Interviewer: The target is nicotinate-nucleotide adenylyltransferase from Bacteriovoracales, an enzyme of NAD biosynthesis. Its sequence is: MSKLEEIANQVELFSSKEKTSVTLFGGSFHPFHKGHLECLNQCSKFEDNIIIVLDYSHWKSNEQDDPYGEYLKIKYMTEDRFQIYTGFWAKKQRRPTYEWLKEVDYPEVNWLMGDDTFGSFLQWHEVEKVCQKLSKVYVVPREEKMAQYREVEKVIKEYNPKLEVIYLEPHEFQDLSSTEIRENK

The starting design is an 88-residue minibinder: MRAEFEARVEHEDFVYYAYLYARKRKDKLEFSLYLFDENGGLLISYDGEAPFDPGNSEADLEAEAERELRRFVRILFGDDYEAEVRRR

This is the structural model for those sequences.
Amino acid sequence: MSKLEEIANQVELFSSKEKTSVTLFGGSFHPFHKGHLECLNQCSKFEDNIIIVLDYSHWKSNEQDDPYGEYLKIKYMTEDRFQIYTGFWAKKQRRPTYEWLKEVDYPEVNWLMGDDTFGSFLQWHEVEKVCQKLSKVYVVPREEKMAQYREVEKVIKEYNPKLEVIYLEPHEFQDLSSTEIRENK
Amino acid sequence: MRAEFEARVEHEDFVYYAYLYARKRKDKLEFSLYLFDENGGLLISYDGEAPFDPGNSEADLEAEAERELRRFVRILFGDDYEAEVRRR
Repeated sequence: MSKLEEIANQVELFSSKEKTSVTLFGGSFHPFHKGHLECLNQCSKFEDNIIIVLDYSHWKSNEQDDPYGEYLKIKYMTEDRFQIYTGFWAKKQRRPTYEWLKEVDYPEVNWLMGDDTFGSFLQWHEVEKVCQKLSKVYVVPREEKMAQYREVEKVIKEYNPKLEVIYLEPHEFQDLSSTEIRENK
Repeated sequence: MRAEFEARVEHEDFVYYAYLYARKRKDKLEFSLYLFDENGGLLISYDGEAPFDPGNSEADLEAEAERELRRFVRILFGDDYEAEVRRR
């Protein structure tokens, strides 16, 4: 059993006997950066159970990077404050979000999104069912995109009137990009 | 003004080598952290910074650098490891 698989088996992604809610922060995080960390720091003021979900992506493989090393870096940067689900990396599985999200068995399921993600949220596979699965969506906004966000929110409310969209605070690290970091290094 | 530390870490039957380079830049400590597996494979490369009083001595810089390397190791490996840390 790989180290990533052992780590994944210890994460309460799909259910918990003790916790009644989970807040999911999904992304490839290749690399994880201060913008991602700020999203987590802001959301942690409101949610006690945040899990970082590492999406698998073939196209982002880097011969110098080791998936275990990337996991350790995220663990270091977040000061080990959050569970990190490594199962998709361990099994090299790329799945649309809803295909695993539908298996999440918590009474309350929430999602944390960065500014880029919320703008394209309606393009997700089975997005209507995603909206019906979620109780809250936390968005770290860019001020200039608020009109776009309000349009997204209107569609979200049509899919699930009970889904609450919560805007967090813009911050100074919103110009960071994992793609630019990889290309400039 | 510079400080360099290394650590040999044993965790769950594996050995890791951690390195920290630190230097004073005006009112901050800039540092680079590296983690290698025992075969020399690079696992982590991280550049960071922390506040550092311009009036602090070289001994203060060394203390902060060692503390940061120990913190790095503790965050990564929890309480179940053995580490030998030394100044370079």

Where does it sit?

Designer: Mainly against the target helix carrying Leu72, Lys73 and Tyr76, with further contacts to the target's Glu79 and Lys3. All structures and outcomes here are computed, not measured.

Interviewer: What happens with L33Y+R71I+I75Q+L76Y?

Designer: The binder's Leu33, Ile75 and Leu76 surround target Tyr76, while its Arg71 forms a salt bridge with target Glu79. This design comes out far behind the start in the prediction and cannot be placed reliably. Crowding, added polarity and the lost charge could all contribute.

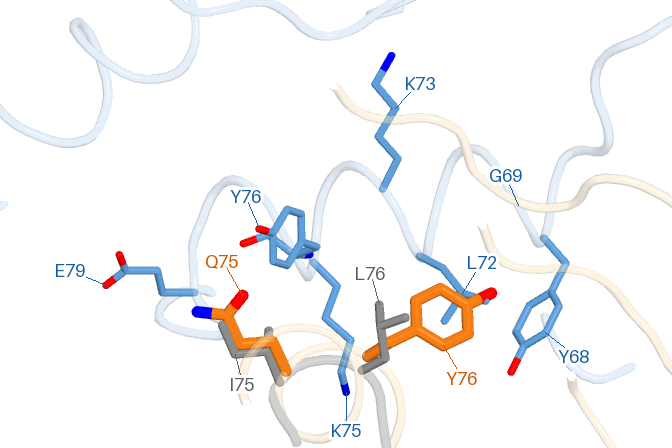
L76Y and I75Q are laid onto the earlier pose, with old side chains gray, new ones orange, and target residues including Leu72, Tyr76 and Glu79 blue. Each close-up shows one of several predicted models, with close polar atoms joined by dashes; the discussion ignores those that don't recur across predictions.

Interviewer: And F31R+L43I+S45Y+R71L?

Designer: On the binder's strands, Phe31 grazes target Tyr76, Leu43 lies against target Asp66 and Gly69, and Ser45 brushes target Lys73. Arg71, on its helix, pairs with target Glu79. The design comes out behind, with an uncertain pose, so no single substitution can be blamed.

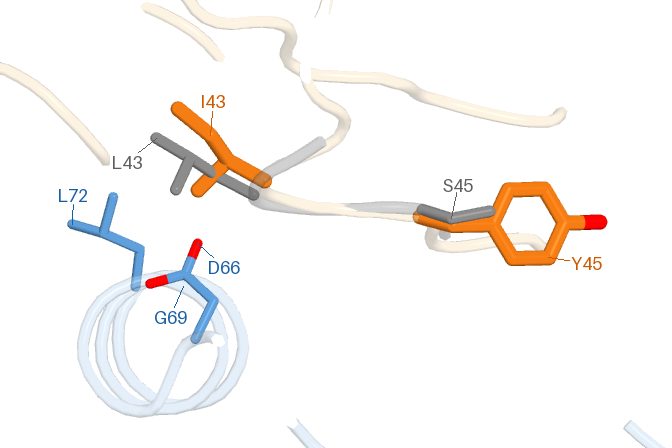
L43I and S45Y are shown with target Asp66, Gly69 and Leu72.

Interviewer: What about S45D?

Designer: Binder Ser45, on the fourth strand, only skims target Lys73. In the prediction this design comes out far ahead and becomes the running best. Asp45 still only skims that lysine, so the contacts don't explain the gain, though attraction between opposite charges may contribute.

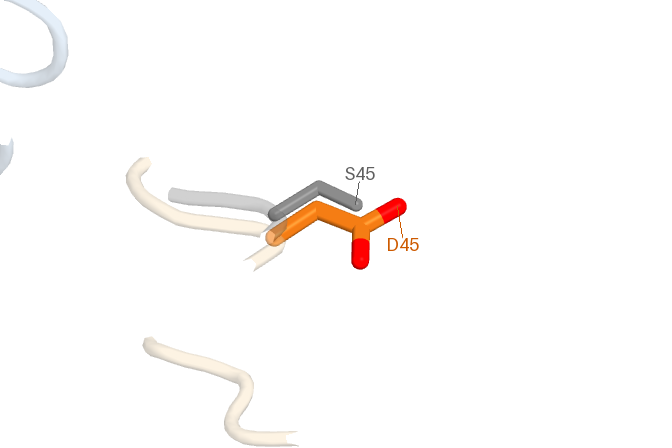
S45D is shown with no target residue close enough to be drawn.

Interviewer: With Asp45 carried forward, how does R71Q fare?

Designer: Binder Arg71 rests against target Glu79 in a salt bridge, and replacing it puts the design behind. Glutamine finds no steady contact, and binder Glu68 loses its hydrogen bond to target Tyr76. A shorter, neutral side chain probably cannot hold this edge of the interface.

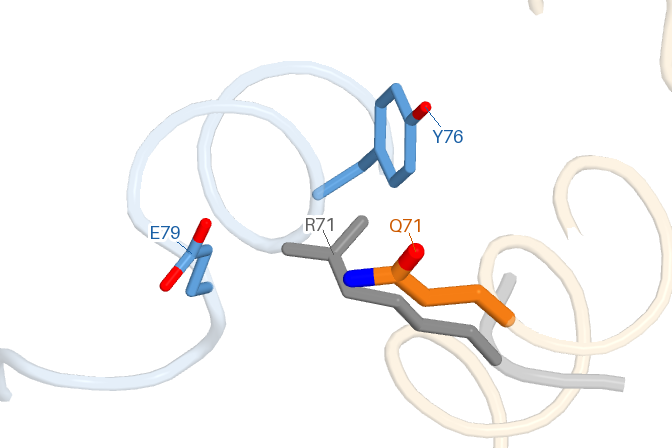
R71Q appears beside target Tyr76 and Glu79.

Interviewer: What does Y16W do?

Designer: Binder Tyr16, on the second strand, hydrogen-bonds to target Lys3. The design comes out behind in the prediction. Tryptophan leans on target Tyr68 instead, which apparently does not repay the loss of the hydroxyl's bond.

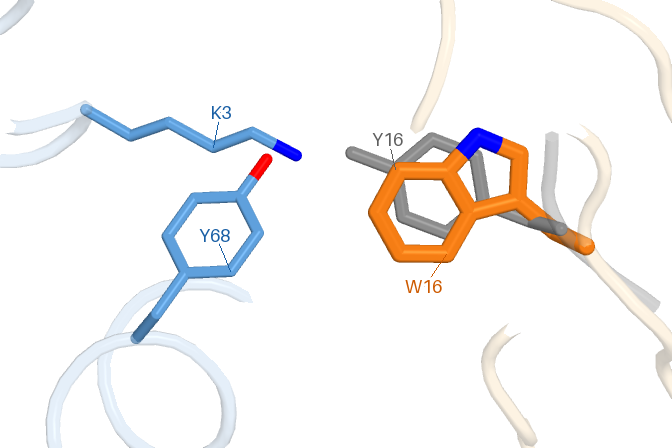
Y16W is shown with target Lys3 and Tyr68.

Interviewer: And L43F?

Designer: Binder Leu43, on the fourth strand, sits against target Asp66 and Gly69. This one falls far behind the running best, with no dependable pose. Glycine lets a partner come close to the helix backbone, and a rigid ring may be too bulky there.

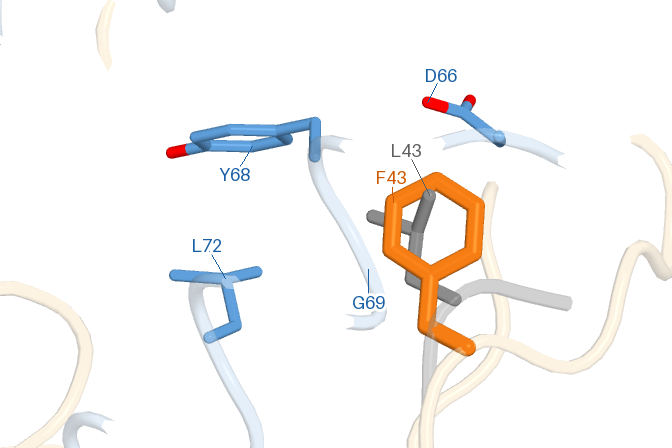
L43F appears with target Asp66, Tyr68, Gly69 and Leu72.

Interviewer: How about F14Q+F31G+I44V+L76E?

Designer: Binder Phe14 touches target Lys3, and binder Phe31 grazes target Tyr76. The binder's Ile44 and Leu76 meet target Leu72, the latter also reaching target Tyr76. The prediction puts the design far behind. Gln14 and Gly31 hold no contact, while Val44 and Glu76 meet only target Leu72. A charge in this hydrophobic patch is a plausible cost, as is glycine in a strand.

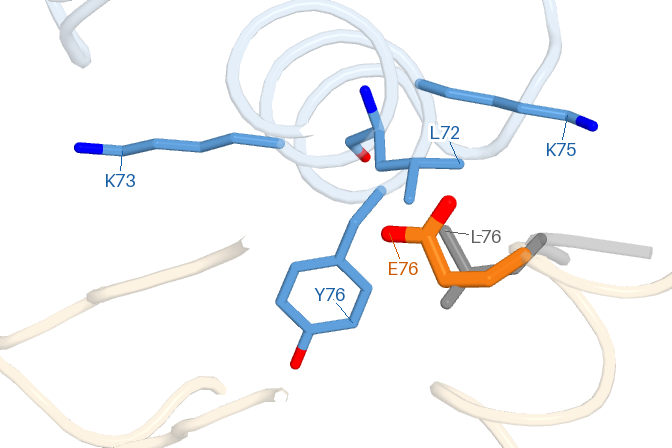
L76E is shown with target Leu72, Lys73, Lys75 and Tyr76.

Interviewer: What comes of F14N+Y16F+F31Y+F72P?

Designer: The binder's Phe14 and Tyr16 engage target Lys3, while its Phe72 and, faintly, Phe31 touch target Tyr76. The design comes out far behind, and its placement is unclear. Proline may break the binder's helix, but its effect isn't isolated.

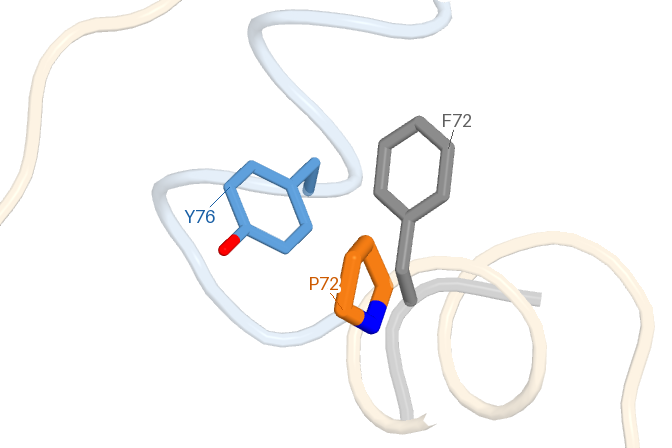
F72P appears beside target Tyr76.

Interviewer: And F14L+Y16R+F72M+I75M?

Designer: Here the binder's two Lys3 partners change along with its Phe72 and Ile75, which flank target Tyr76. It lands far behind in the prediction, without a trustworthy pose. Arginine might repel the target lysine, and flexible methionines might fit less snugly.

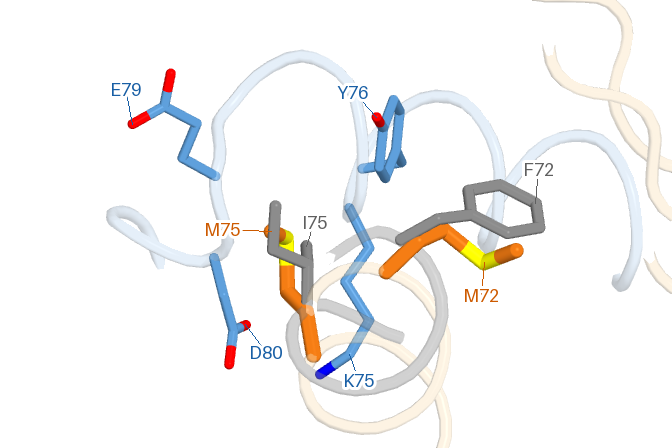
I75M and F72M are shown with target Lys75, Tyr76, Glu79 and Asp80.

Interviewer: What about F72A alone?

Designer: Binder Phe72 presses on target Tyr76 from the helix. The design comes out about level, and the running best stays. Alanine still touches that tyrosine, and binder Ile44 gains contact with target Lys73, so the large ring seems dispensable.

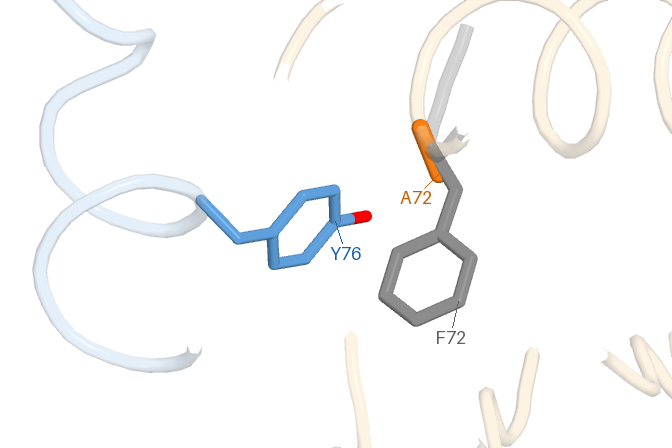
F72A is shown next to target Tyr76.

Interviewer: How does F14I+L35F+Y46F+I75F do?

Designer: Binder Phe14 meets target Lys3, and binder Leu35 skims target Leu72. The binder's Tyr46 lies across target Tyr76 and Met77, and its Ile75 across target Tyr76 and Glu79. This design comes out far behind, with no reliable placement. New rings at 35 and 75 may overfill the space, though the other substitutions could matter too.

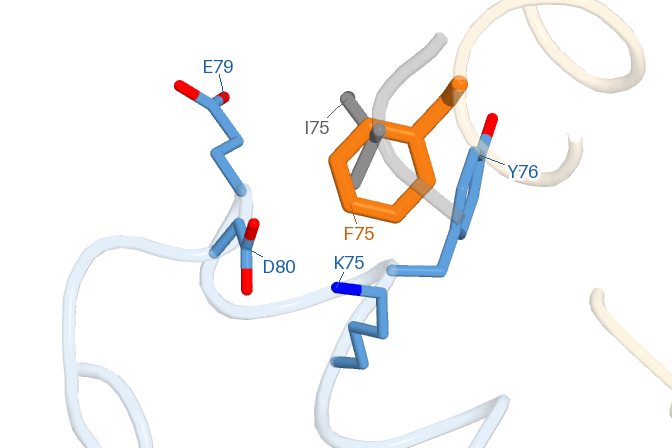
I75F appears with target Lys75, Tyr76, Glu79 and Asp80.

Interviewer: And I75Q by itself?

Designer: Binder Ile75 reaches from the helix to target Tyr76 and Glu79. In the prediction, the design ends up far behind. Its pose is uncertain, but polar glutamine probably covers the tyrosine ring poorly. That may also have hurt the first design, which contains this substitution.

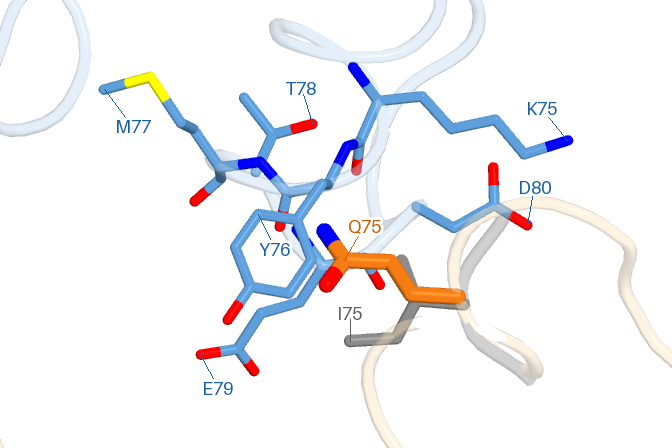
I75Q is laid onto the earlier pose, near target Lys75, Tyr76 and Glu79.

Interviewer: What happens with F77L?

Designer: Phe77, on the binder's helix, has no lasting contact with the target. The design comes out far behind and cannot be positioned with confidence. Interface contacts don't explain this; the ring may support the binder's own fold.

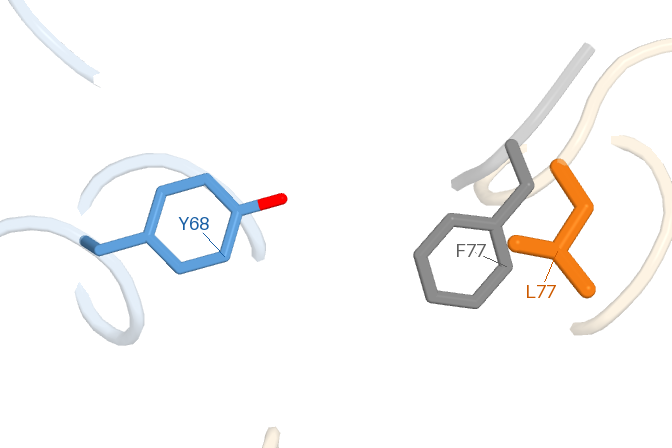
F77L is shown with target Tyr68.

Interviewer: How about E30L+F31Y+S32I+Y34Q?

Designer: All lie on the binder's third strand, and of these only Phe31 reaches the target, lightly, at Tyr76. The design comes out ahead in the prediction and becomes the running best. Tyr31 hydrogen-bonds to target Tyr76. Near the target's C-terminus, Leu30 meets target Leu176 and Ile181, Ile32 meets target Ile181 and Arg182, and Gln34 brushes that arginine. A second hydrophobic patch and the new bond probably help, but the credit can't be divided.

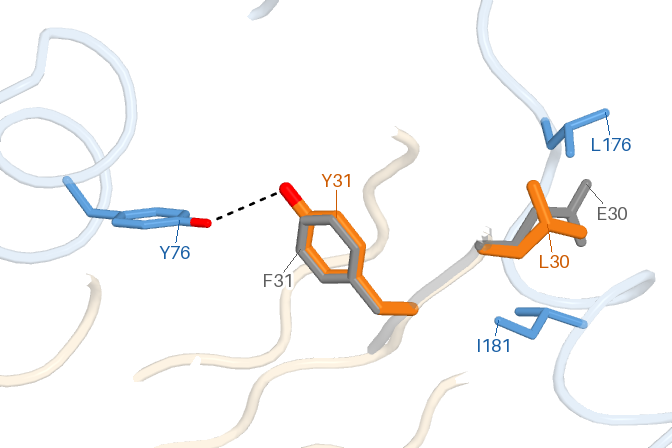
F31Y and E30L are shown with the old binder laid onto the new pose, beside target Tyr76, Leu176 and Ile181.

Interviewer: Building on that, what does E4P+Y21W+Y31N+Q34L do?

Designer: The binder's Tyr21 rests on target Lys185, which its Glu4 grazes, while its Tyr31 bonds to target Tyr76 and its Gln34 brushes target Arg182. The prediction leaves this design far behind. None of the new residues keeps a steady contact. Asparagine may be too short for the bond, and proline may disturb the first strand.

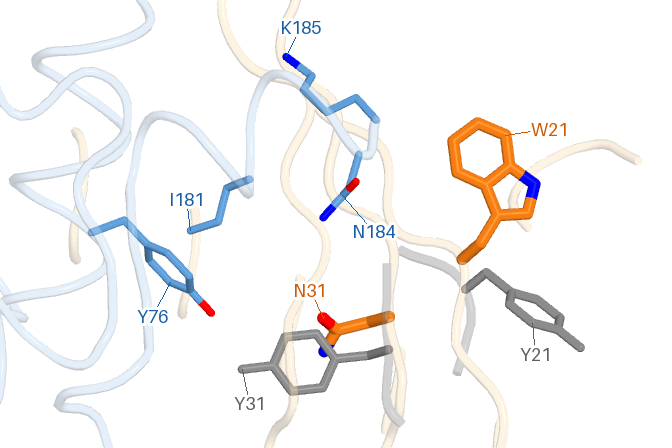
Y21W and Y31N appear with target Tyr76, Ile181, Asn184 and Lys185.

Interviewer: And Y19R+I44V+E49A+N56G?

Designer: Binder Tyr19 hydrogen-bonds to target Lys185, binder Ile44 touches target Leu72 and Lys73, and binder Glu49 pairs with target Lys34. Asn56, in a binder loop, has no steady partner. The design comes out about even and isn't kept. Arg19 loses the bond, Ala49 only skims target Leu176, and Val44 meets target Gly69 and Lys73. Binder Arg2 gains a bond to the backbone of target Lys185, perhaps offsetting the losses.

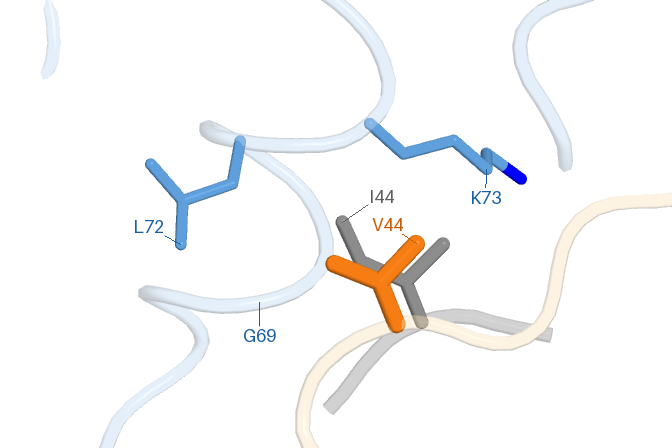
I44V is shown with target Gly69, Leu72 and Lys73.

Interviewer: What about E4K+F14E+Y21Q+I44V?

Designer: The binder's Tyr21 and, marginally, Glu4 touch target Lys185. Its Phe14 lies against target Lys3, and its Ile44 against target Leu72 and Lys73. This design comes out ahead and takes over as the running best. Glu14 forms a salt bridge with target Lys3, Val44 fits against target Gly69, Leu72 and Lys73, and Lys4 and Gln21 hold no contact. The new charge pair is a likely contributor, though no design isolates it.

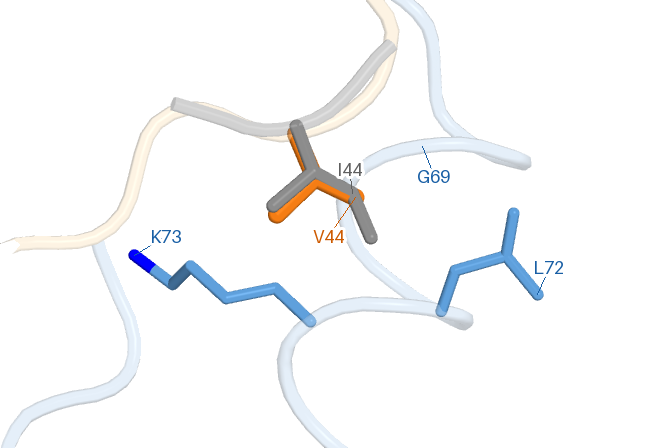
I44V appears beside target Gly69, Leu72 and Lys73.

Interviewer: How does Y31W+G48L+E49I+L76I fare?

Designer: Binder Tyr31 bonds to target Tyr76, binder Glu49 pairs with target Lys34, and binder Leu76 spans target Leu72 and Tyr76. Its Gly48 has no regular contact. The design comes out behind in the prediction, and the pose shifts. Trp31 and Ile49 lose touch, Leu48 grazes target Tyr76, and Ile76 keeps only target Leu72. The binder's Asp45 and Asp47 also lose salt bridges to target Arg182, so lost polar contacts probably contribute.

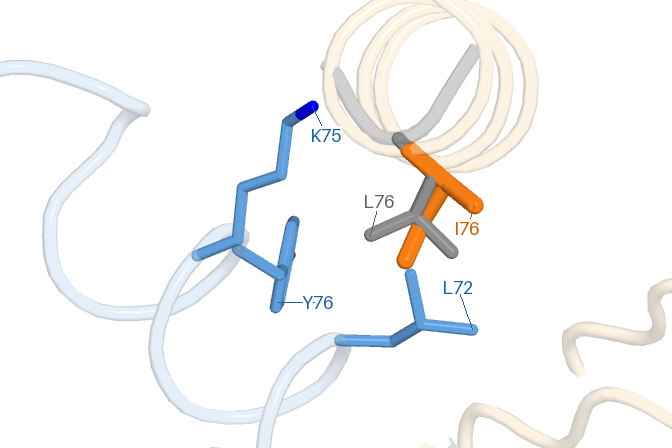
L76I is shown with target Leu72, Lys75 and Tyr76.

Interviewer: Which design is best overall?

Designer: The one combining S45D, E30L+F31Y+S32I+Y34Q and E4K+F14E+Y21Q+I44V. It comes out far ahead of the start in the prediction, with a confidently modelled interface: MRAKFEARVEHEDEVYYAYLQARKRKDKLLYILQLFDENGGLLVDYDGEAPFDPGNSEADLEAEAERELRRFVRILFGDDYEAEVRRR

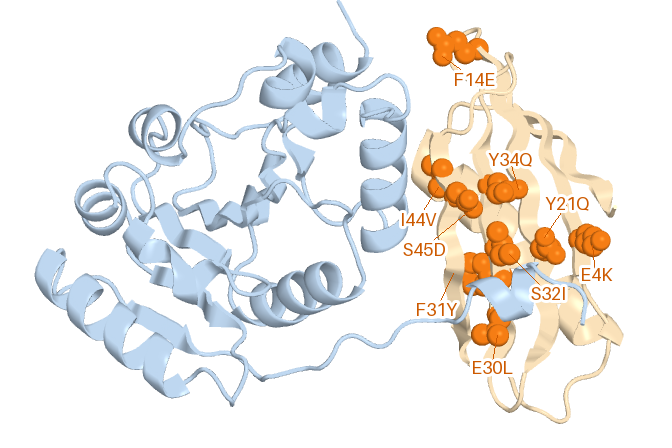
The whole final complex is shown with the target pale blue, the binder pale orange, and side chains that differ from the start as orange spheres.

Interviewer: So what does this target want from a binder?

Designer: The predictions favor a hydrophobic cradle for target Tyr76, built from binder Leu33, Tyr46, Ile75 and Leu76, with hydrogen bonds from binder Tyr31 and Glu68. Binder position 72 accepts phenylalanine or alanine, and 44 isoleucine or valine. Aliphatic side chains at binder positions 30 and 32 cover a second patch around target Ile181.

Around these patches, they favor complementary polar groups: binder Glu14 and Tyr16 for target Lys3, binder Arg71 for target Glu79, and binder Asp45 and Asp47 for target Arg182. The bridge from binder Glu49 to target Lys34 looks more negotiable.

On the binder, they disfavor glutamine at 71 or 75, tryptophan at 16, phenylalanine at 43, and leucine in place of Phe77. Less certainly, since these come in combinations, they argue against a charge at 76 and against putting proline or glycine into the strands or proline into the helix.